The binder covers a patch of arsenate reductase from Actinomycetes made up of a strand, the loop that follows it, a nearby helix and the end of the chain. This surface offers exposed backbone for hydrogen bonding, small nonpolar side chains to rest against, and several charges.

Target sequence: MSMTNWAPEACTLPTAEQPFRVAEFDSLFAEHLQRVTRVDPATLDLTLAAEAHDTAADLTARETECCSFFRFELTPDGEHLGLRITVPPAHVDVLDALSARYG

The binder is an antibody Fv, with this starting sequence: VH: QVQLVQSGAEVKKPGASVKVSCKASGYTFTDYSIHWVRQAPGQGLEWMGYIWPKQDITKYNEKFKGKATMTSDTSASTAYMELSSLRSDDTAVYYCARGSSTNGNLFAYWGQGTTVTVSS VL: DIVMTQSPSTLSASVGDRVTITCKASQSVLKQLAWYQQKPGKAPKLLISDAKTLQSGVPSRFSGSGSGTEFTLTISSLQPDDFATYFCQQDKLEPWTFGQGTKLEIK

This is the structural model for those sequences.
């Protein structure tokens, strides 16, 4: 009964030490990340290569399914793909860690 | 139009403290961080930190932790920076600044600056 | 901290000259580099963001270029209003750091 995979288990909250639950974000950003811009303390804009669209859509959906901590918005823009990440204001330290890790 | 108006110049003795104000207008105060930037006489610019009034979040450049305390009063649309235990090398112009609508760390708007002079 | 180093520290030039100011970062800041102009007794004014994007109201004689660790600000035909001190600033990694400034003086 508790061995079923009918629903995501309790998602551990993102931390500065482990921002994402989905491990593949590291590979996505290593290959496709071009720019990191902090819009405000709770909002981070990432610019990816346009080729990253399907992978980014999959990874962000999987991360959201795990927990709703992040809000993701994907915005295609020609040769580029915008990925906006928003966190609860009490957890801006997670975006600080993302900026330091991938920036 | 976005406007940041700072309090007037201050002359202080070593060991005193000073509180500089930055009154914002022309935008929703809680939507943007207010940064503080110092410029010693004849020197470049140093980022000191910010306060984000939405959740009273502060971030300090490690160099200024313990020296500066940043606060805000949202009902007055005003940010404050207090400098404690003043020394002569705290003599500088202190600016408040706000980021652009797309980049909070890109200082599109500046106060006029507040000169703080620390002399014995 | 990312150290931003400008050269030259002081530049003497005449109206009409083409001038170039260089900013070097101690590690890559990608394209996250801004340029500011500051006149005596005044606050800095943002001129260029993202290495090359002119801000609204900035004359087209100003241009920026570069990425990674080396950036330039160019004024194609110097005007009297351009005599000021110029600063670069990176916004890639906290703390945000500025170059030490380049003072552009009339010859």
């Amino acid at each position: 009964m508790s061995m079923t995979n009918w629903a995501p288990e309790a998602c551990t909250l993102p931390t500065a030490e482990q921002p994402f639950r989905v491990a593949e974000f590291d590979s996505l950003f290593a290959e496709h990340l071009q720019r990191v811009t902090r819009v405000d303390p709770a909002t981070l804009d990432l610019t990816l290569a346009a080729e990253a669209h399907d992978t980014a859509a999959d990874l962000t959906a999987r991360e959201t399914e795990c927990c709703s901590f992040f809000r993701f918005e994907l915005t295609p823009d020609g040769e580029h793909l915008g990925l906006r990440i928003t966190v609860p204001p009490a957890h801006v330290d997670v975006l600080d860690a993302l900026s330091a890790r991938y920036g | 139009q976005v406007q940041l108006v700072q309090s007037g110049a201050e002359v202080k003795k070593p060991g005193a403290s000073v509180k500089v104000s930055c009154k914002a207008s022309g935008y929703t105060f809680t939507d943007y961080s207010i940064h503080w930037v110092r410029q010693a006489p004849g020197q470049g610019l140093e980022w000191m930190g910010y306060i984000w009034p939405k959740q009273d979040i502060t971030k300090y450049n490690e160099k200024f932790k313990g020296k500066a305390t940043m606060t805000s009063d949202t009902s007055a649309s005003t940010a404050y920076m207090e400098l404690s235990s003043l020394r002569s090398d705290d003599t500088a112009v202190y600016y408040c600044a706000r980021g652009s609508s797309t980049n909070g760390n890109l200082f599109a708007y500046w106060g006029q600056g507040t000169t703080v002079t620390v002399s014995s | 901290d990312i150290v931003m180093t400008q050269s030259p520290s002081t530049l003497s030039a005449s109206v009409g000259d083409r001038v170039t100011i260089t900013c070097k970062a101690s590690q890559s800041v990608l394209k996250q580099l801004a340029w500011y102009q500051q006149k005596p007794g005044k606050a800095p004014k943002l001129l260029i963001s993202d290495a090359k994007t002119l801000q609204s109201g900035v004359p087209s004689r100003f241009s920026g270029s570069g990425s990674g660790t080396e950036f330039t600000l160019t004024i194609s035909s110097l005007q009297p209003d351009d005599f000021a001190t110029y600063f670069c600033q990176q916004d890639k990694l906290e703390p945000w750091t500025f170059g030490q400034g380049t003072k552009l003086e009339i010859k």

All structures and binding effects described here are computed, not measured. Numbering is sequential along each chain; binder residues are marked VH or VL, and unmarked residues belong to the target.

At the start, CDR-H3 lies along the target strand at Thr37 to Val39, and CDR-H2 covers the area around Pro41 and Pro89. The VL loops meet Arg35 and Val36, the helix and the terminal Gly103.

## Design 1: CDR-H1 and CDR-L1

I'd call VH Tyr32→His with VL Gln32→Asn a predicted winner over the starting design. VH position 32 has no lasting contact with the target before or after. VL Gln32 lies against Arg35 and Val36 and hydrogen bonds to the Val36 backbone; the shorter asparagine gives up the packing but keeps the bond.

Meanwhile, VL Lys92 gains hydrogen bonds to the backbone of Ser99 and Tyr102. The shorter amide may let VL settle more favorably, though the effects of the two mutations cannot be separated. Both are carried forward.

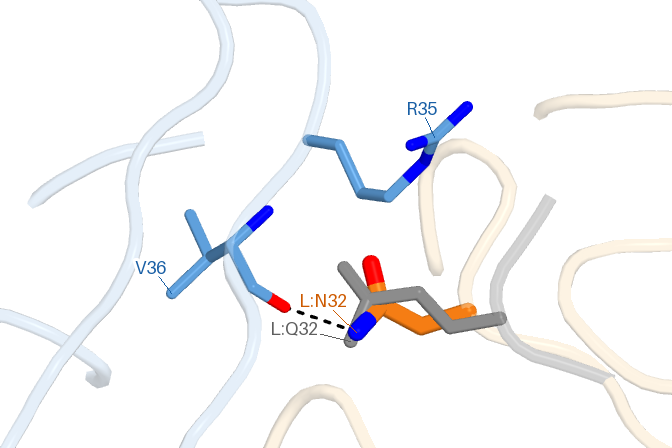
VL Gln32→Asn is shown beside Arg35 and Val36, with the old side chain gray, the new one orange and target residues blue. The close-ups each come from a single predicted structure, whose polar contacts are dashed; only those that persist from model to model count as bonds in the text.

## Design 2: CDR-H2 and CDR-L3

After VH Tyr50→Asn and VL Glu94→Ile, the binder is predicted to hold the target far more loosely than the best design so far. VH Tyr50 rests on Pro41, while VL Glu94 sits near the similarly charged Asp96. The variant cannot be placed reliably, so its contacts are unknown. Removing a repulsion should help, which casts suspicion on the lost aromatic ring, but a branched isoleucine may also fit poorly. Neither mutation is kept.

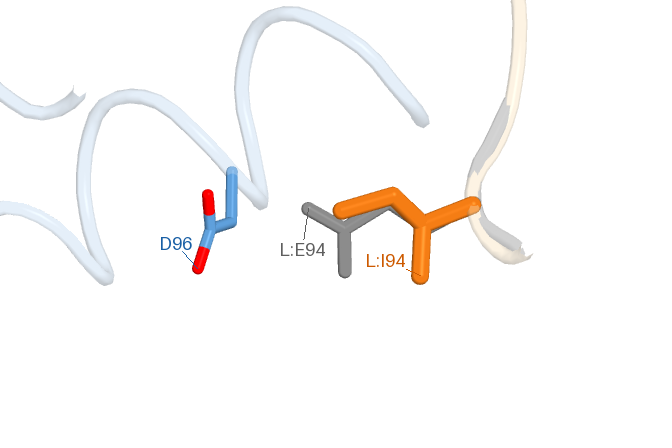
VL Glu94→Ile is laid onto the earlier design's pose near Asp96.

## Design 3: Two positions in CDR-H3

With VH Thr102→Leu and VH Gly104→Pro, predicted binding ranks alongside that of the best design so far. The threonine only grazes the strand, and leucine finds no stable contact. The glycine forms backbone hydrogen bonds with Arg38 and Val39; proline, which has no backbone NH, leans on Val39 instead.

Elsewhere, VH Asn105 bonds to the Arg38 backbone and VH Ile57 reaches Pro41. However, VH Tyr50, VH Trp52 and VH Gln55 lose Pro41, Ala42 and Pro89 respectively, and VH Lys59 approaches the positive Arg38. Gains and losses appear to cancel, and the pair is left behind.

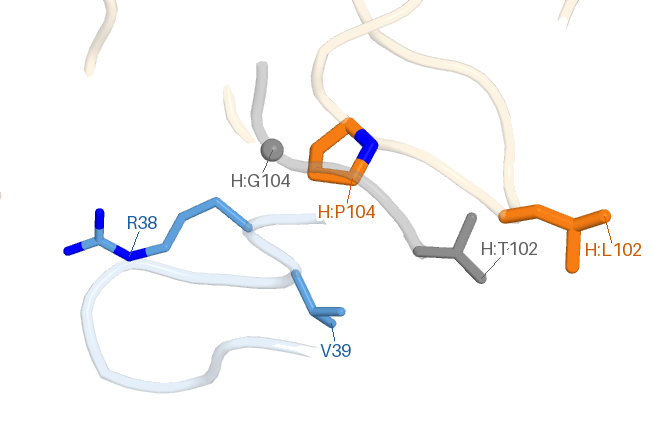
VH Gly104→Pro and VH Thr102→Leu are shown with Arg38 and Val39.

## Design 4: CDR-H3 and CDR-L3

In silico, the affinity of the VH Asn103→Met, VL Lys92→Arg variant declines sharply relative to the best design so far. The asparagine lies against Thr37, and the lysine touches Gly103 while bonding to the Ser99 and Tyr102 backbone. No trustworthy arrangement emerges for their replacements. Arginine preserves the charge, so the trouble may be its broader tip, the longer and less polar methionine, or both. Both are dropped.

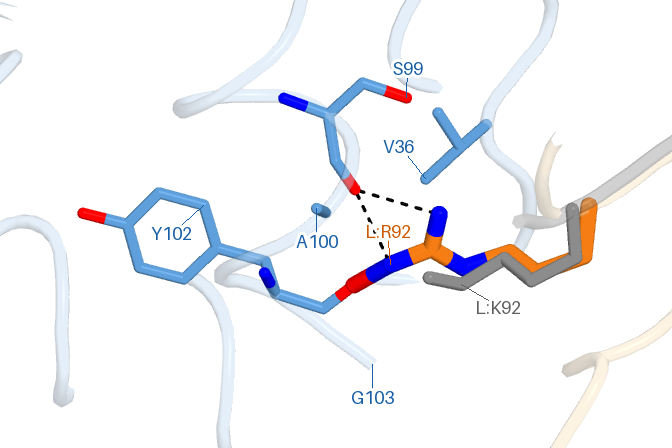
VL Lys92→Arg is shown among Val36, Ser99, Ala100, Tyr102 and Gly103.

## Design 5: CDR-H2 and CDR-H3

I'd call VH Trp52→Arg with VH Thr102→Tyr a loser for predicted binding, far behind the best design so far. The tryptophan spreads across Asp40, Pro41 and Ala42, whereas the threonine hardly meets the strand. Arginine could in principle pair with Asp40, but the variant finds no convincing position on the target. Losing the broad indole surface is a plausible cause, with the added tyrosine bulk another. Neither is retained.

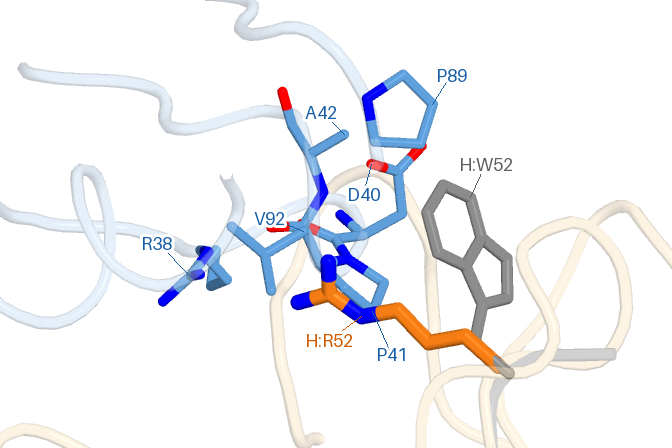
VH Trp52→Arg is laid onto the earlier pose, with target residues including Asp40, Pro41 and Ala42.

## Design 6: CDR-H2 and CDR-L1

After VH Tyr50→Val and VL Leu30→Thr, the modelled grip is much looser than that of the best design so far. The original side chains cover Pro41 and Gly103 respectively. Both replacements are shorter and branch close to the backbone, so they may fail to reach, although the complex is too uncertain to show this. The pair is discarded.

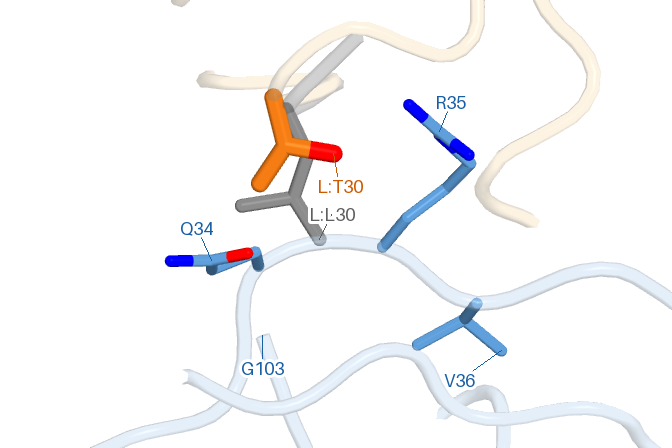
VL Leu30→Thr is laid onto the earlier pose near Gln34, Arg35, Val36 and Gly103.

## Design 7: CDR-L1 and CDR-L3

With VL Asn32→Asp and VL Leu93→Ile, the binder is expected to rank far below the best design so far. The asparagine bonds to the Val36 backbone and the leucine sits against Ala100; the new contacts cannot be assigned. Aspartate has nearly the shape of asparagine but cannot donate a hydrogen bond to a backbone carbonyl, a loss that may outweigh any attraction to Arg35. Isoleucine's different branching could also contribute. Neither goes forward.

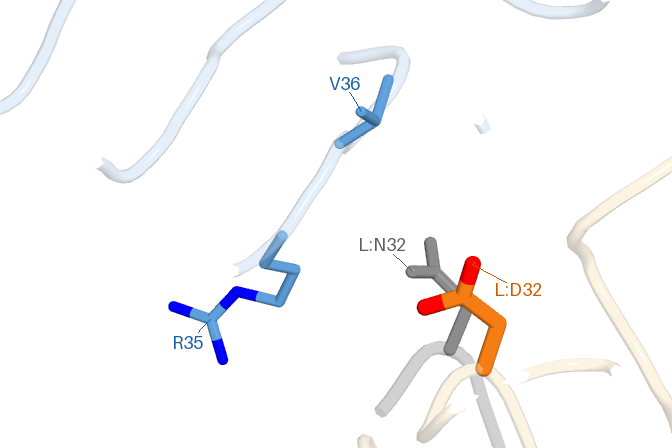
VL Asn32→Asp is shown beside Arg35 and Val36.

## Design 8: Two positions in CDR-H2

The computed affinity of the VH Trp52→Met, VH Lys59→Thr variant falls steeply from that of the best design so far. These mutations remove the ring covering Asp40 to Ala42 and the charge that forms a salt bridge with Asp96. There is no dependable structure to inspect, but flexible methionine probably mimics a flat ring poorly, and neutral threonine cannot form a salt bridge. Both are set aside.

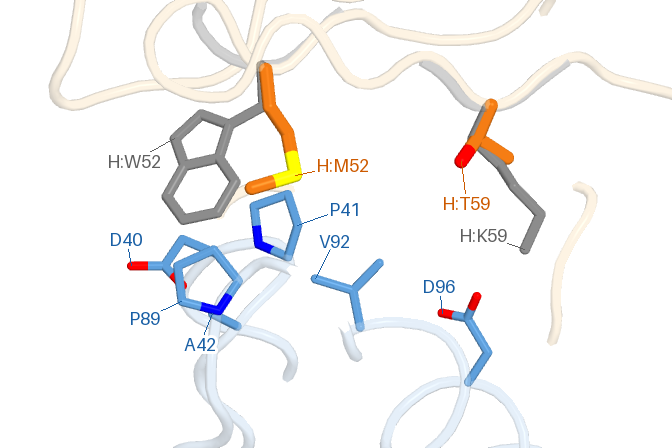
VH Trp52→Met and VH Lys59→Thr are laid onto the earlier pose with Asp40, Pro41, Ala42, Pro89, Val92 and Asp96.

## Design 9: CDR-H3 and CDR-L3

I'd call VH Thr102→Phe with VL Glu94→Asn a heavy predicted loser against the best design so far. The threonine only brushes the strand and the glutamate lies near the negative Asp96, so the old contacts do not explain the loss, and the new ones are unresolved. As in design 5, an aromatic ring at VH position 102 might crowd the interface, but each case includes a second mutation. Neither change is kept.

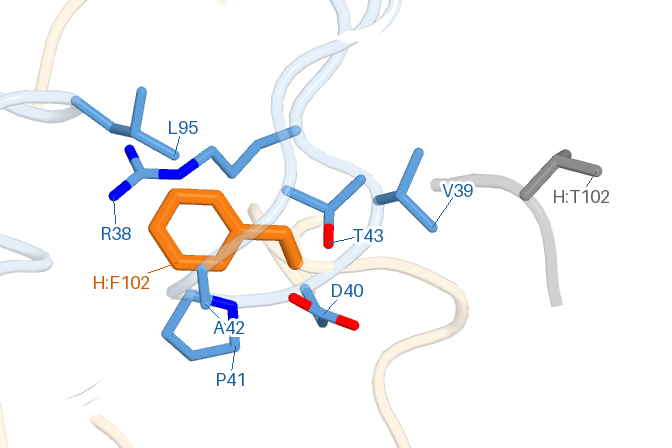
VH Thr102→Phe is laid onto the earlier pose near Arg38 through Thr43 and Leu95.

## Design 10: CDR-H2 and CDR-H3

After VH Gln55→Tyr and VH Gly104→Met, the binder is predicted to hold on more tightly than the best design so far. Tyrosine meets Pro89 as glutamine does, now offering an aromatic face to the proline ring. Methionine keeps the backbone hydrogen bond to Arg38, loses the one to Val39, and lays its side chain along Arg38, Val39, Asp40 and Pro41.

Covering surface that glycine cannot reach is an appealing explanation, though tyrosine may share the credit. Both are carried forward.

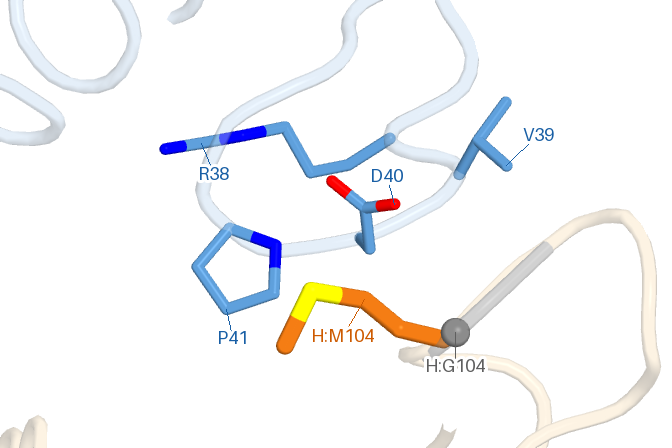
VH Gly104→Met is shown with Arg38, Val39, Asp40 and Pro41.

## Design 11: CDR-H3 and CDR-L3

With VH Met104→Tyr and VL Lys92→Phe, predicted binding ranks far below that of the best design so far. Methionine follows the strand, and lysine bonds to the Ser99 and Tyr102 backbone. Rigid rings may not fit where these flexible chains do, and phenylalanine has no side-chain donor, but the variant's placement is too doubtful to confirm either idea. Both are rejected.

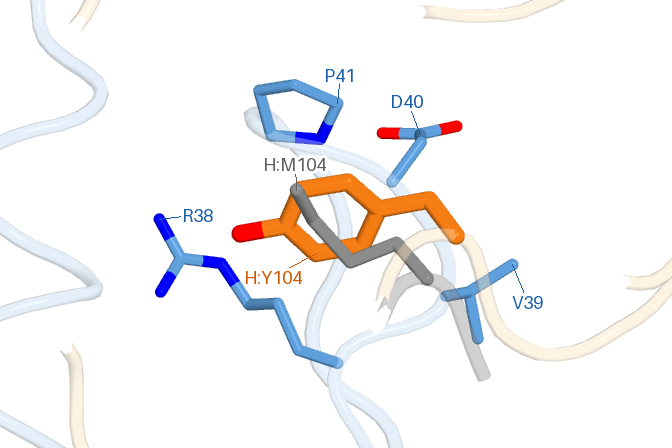
VH Met104→Tyr is shown with Arg38 through Pro41.

## Design 12: CDR-H3 and CDR-L3

In silico, the VH Thr102→Ser, VL Lys92→Leu variant's affinity is on par with the best design so far. Serine skims the strand just as threonine does. Leucine trades the lysine's hydrogen bonds for packing against Val36 and Gly103, while VL Leu30 loses touch with Gly103. A positive charge therefore seems dispensable at VL position 92 when packing can compensate. The pair is not adopted.

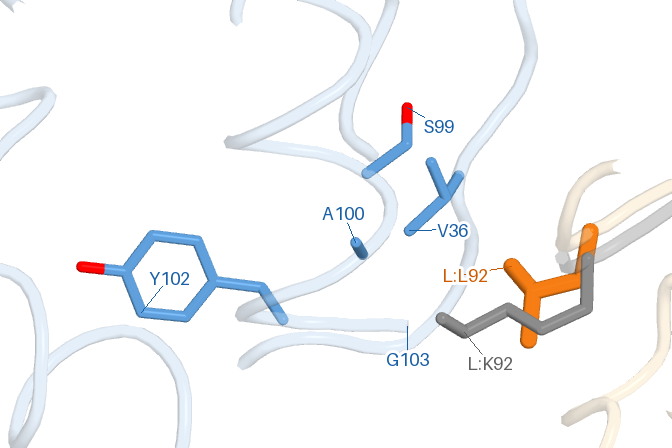
VL Lys92→Leu is shown among Val36, Ser99, Ala100, Tyr102 and Gly103.

## Design 13: Two positions in CDR-L3

I'd call VL Glu94→Pro with VL Trp96→Tyr a predicted winner over the best design so far. Proline rests against the target's Asp96, where glutamate brings a like charge. The tryptophan has no persistent contact, whereas tyrosine lightly touches Arg38 and Asp96. VL Leu30 also gains contact with Val36.

Relief of repulsion may help, yet designs 2 and 9 also remove this charge and fare badly. Their partner mutations may mask a benefit, or the gain here may depend on proline stiffening the loop or on the new tyrosine. Both mutations are carried forward.

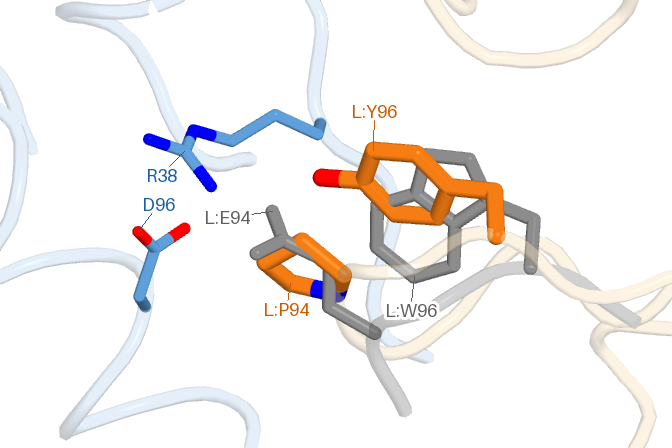
VL Glu94→Pro and VL Trp96→Tyr are shown with the target's Arg38 and Asp96.

## Design 14: CDR-H2 and CDR-H3

After VH Trp52→Ala and VH Asn103→Ile, the expected hold is far weaker than that of the best design so far. Alanine loses all of the tryptophan's packing on Asp40, Pro41 and Ala42. Isoleucine gives up the asparagine's contact with Thr37 and only grazes Arg38 and Val39. New packing of VH Tyr55 on Asp40 and VL Asp50 on Arg35 apparently cannot make up the difference. Neither mutation stays.

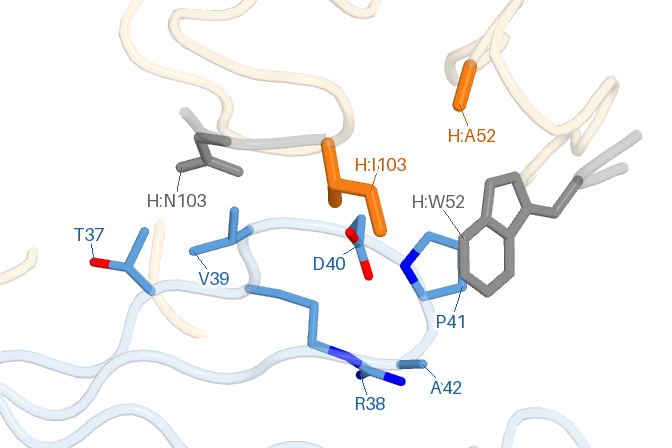
VH Asn103→Ile and VH Trp52→Ala are shown with Thr37 through Ala42.

## Design 15: Two positions in CDR-H2

With VH Tyr55→Leu and VH Lys59→Tyr, the binder is predicted to rank below the best design so far. Leucine still reaches Pro89. The lysine, however, now forms salt bridges with both Asp93 and Asp96, and its replacement makes only glancing contact with Asp96. Losing a positive charge beside this acidic stretch of helix is the likelier cause. Both are dropped.

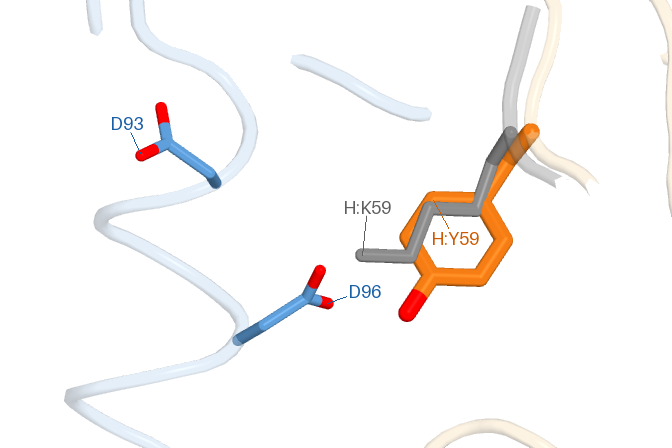
VH Lys59→Tyr is shown beside Asp93 and Asp96.

## Design 16: CDR-H2 and CDR-L3

The computed affinity of the VH Tyr55→Gln, VL Leu93→Ile variant roughly matches that of the best design so far. Glutamine maintains the Pro89 contact, and isoleucine keeps Ala100 while losing Ser99. Unless the two effects offset each other, this points toward VH Met104 as the main gain in design 10 and VL Asp32 as the main problem in design 7. Neither mutation is adopted.

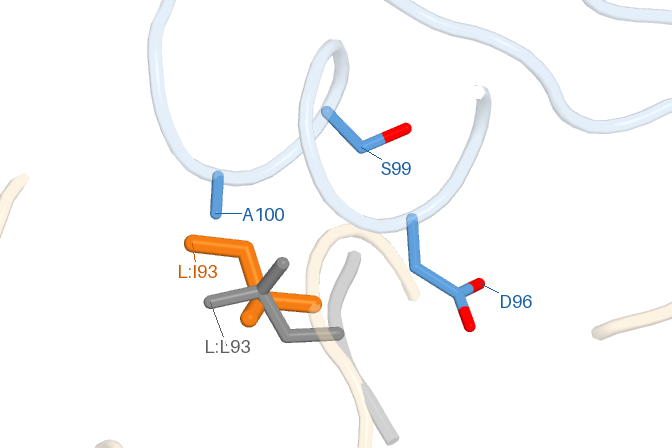
VL Leu93→Ile is shown with Asp96, Ser99 and Ala100.

## What the target wants

Design 13 is the best overall, with a confidently modelled interface and far better predicted binding than the start. It carries VH Tyr32→His, VH Gln55→Tyr, VH Gly104→Met, VL Gln32→Asn, VL Glu94→Pro and VL Trp96→Tyr.

Final sequence: VH: QVQLVQSGAEVKKPGASVKVSCKASGYTFTDHSIHWVRQAPGQGLEWMGYIWPKYDITKYNEKFKGKATMTSDTSASTAYMELSSLRSDDTAVYYCARGSSTNMNLFAYWGQGTTVTVSS VL: DIVMTQSPSTLSASVGDRVTITCKASQSVLKNLAWYQQKPGKAPKLLISDAKTLQSGVPSRFSGSGSGTEFTLTISSLQPDDFATYFCQQDKLPPYTFGQGTKLEIK

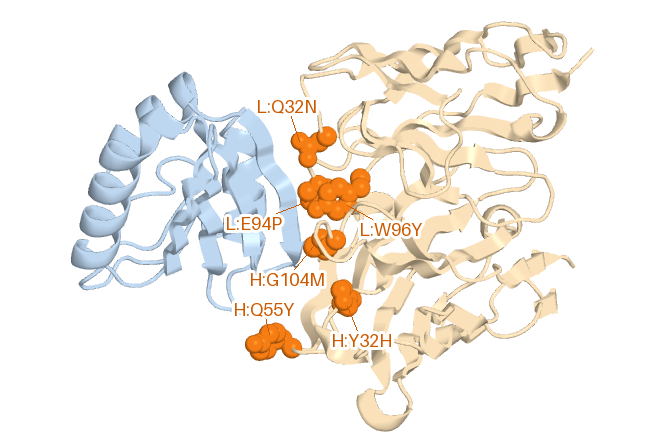
The whole final complex shows the target in pale blue and the binder in pale orange, with side chains that differ from the start as orange spheres.

Because the mutations come in pairs, preferences at single positions remain inferences. Along the strand, the predictions favor backbone hydrogen bonding combined with packing: a flexible nonpolar VH Met104 over Arg38 to Pro41, and small amides in VH Asn103 at Thr37 and VL Asn32 at Val36. Around Pro41 they favor the aromatic VH Tyr50 and VH Trp52, while either tyrosine or glutamine serves at VH position 55.

At the helix, they favor a positive VH Lys59 facing Asp93 and Asp96, a compact, uncharged VL Pro94, and an aliphatic side chain at VL position 93. Near the chain end, they favor keeping VL Leu30, with lysine or leucine at VL position 92.

The changes to avoid are those that accompany predicted losses: removing the rings around Pro41 or the charge facing the helix, placing an acid at VL position 32, making VH position 103 hydrophobic, adding aromatic bulk at VH positions 102 or 104, and putting arginine or phenylalanine at VL position 92.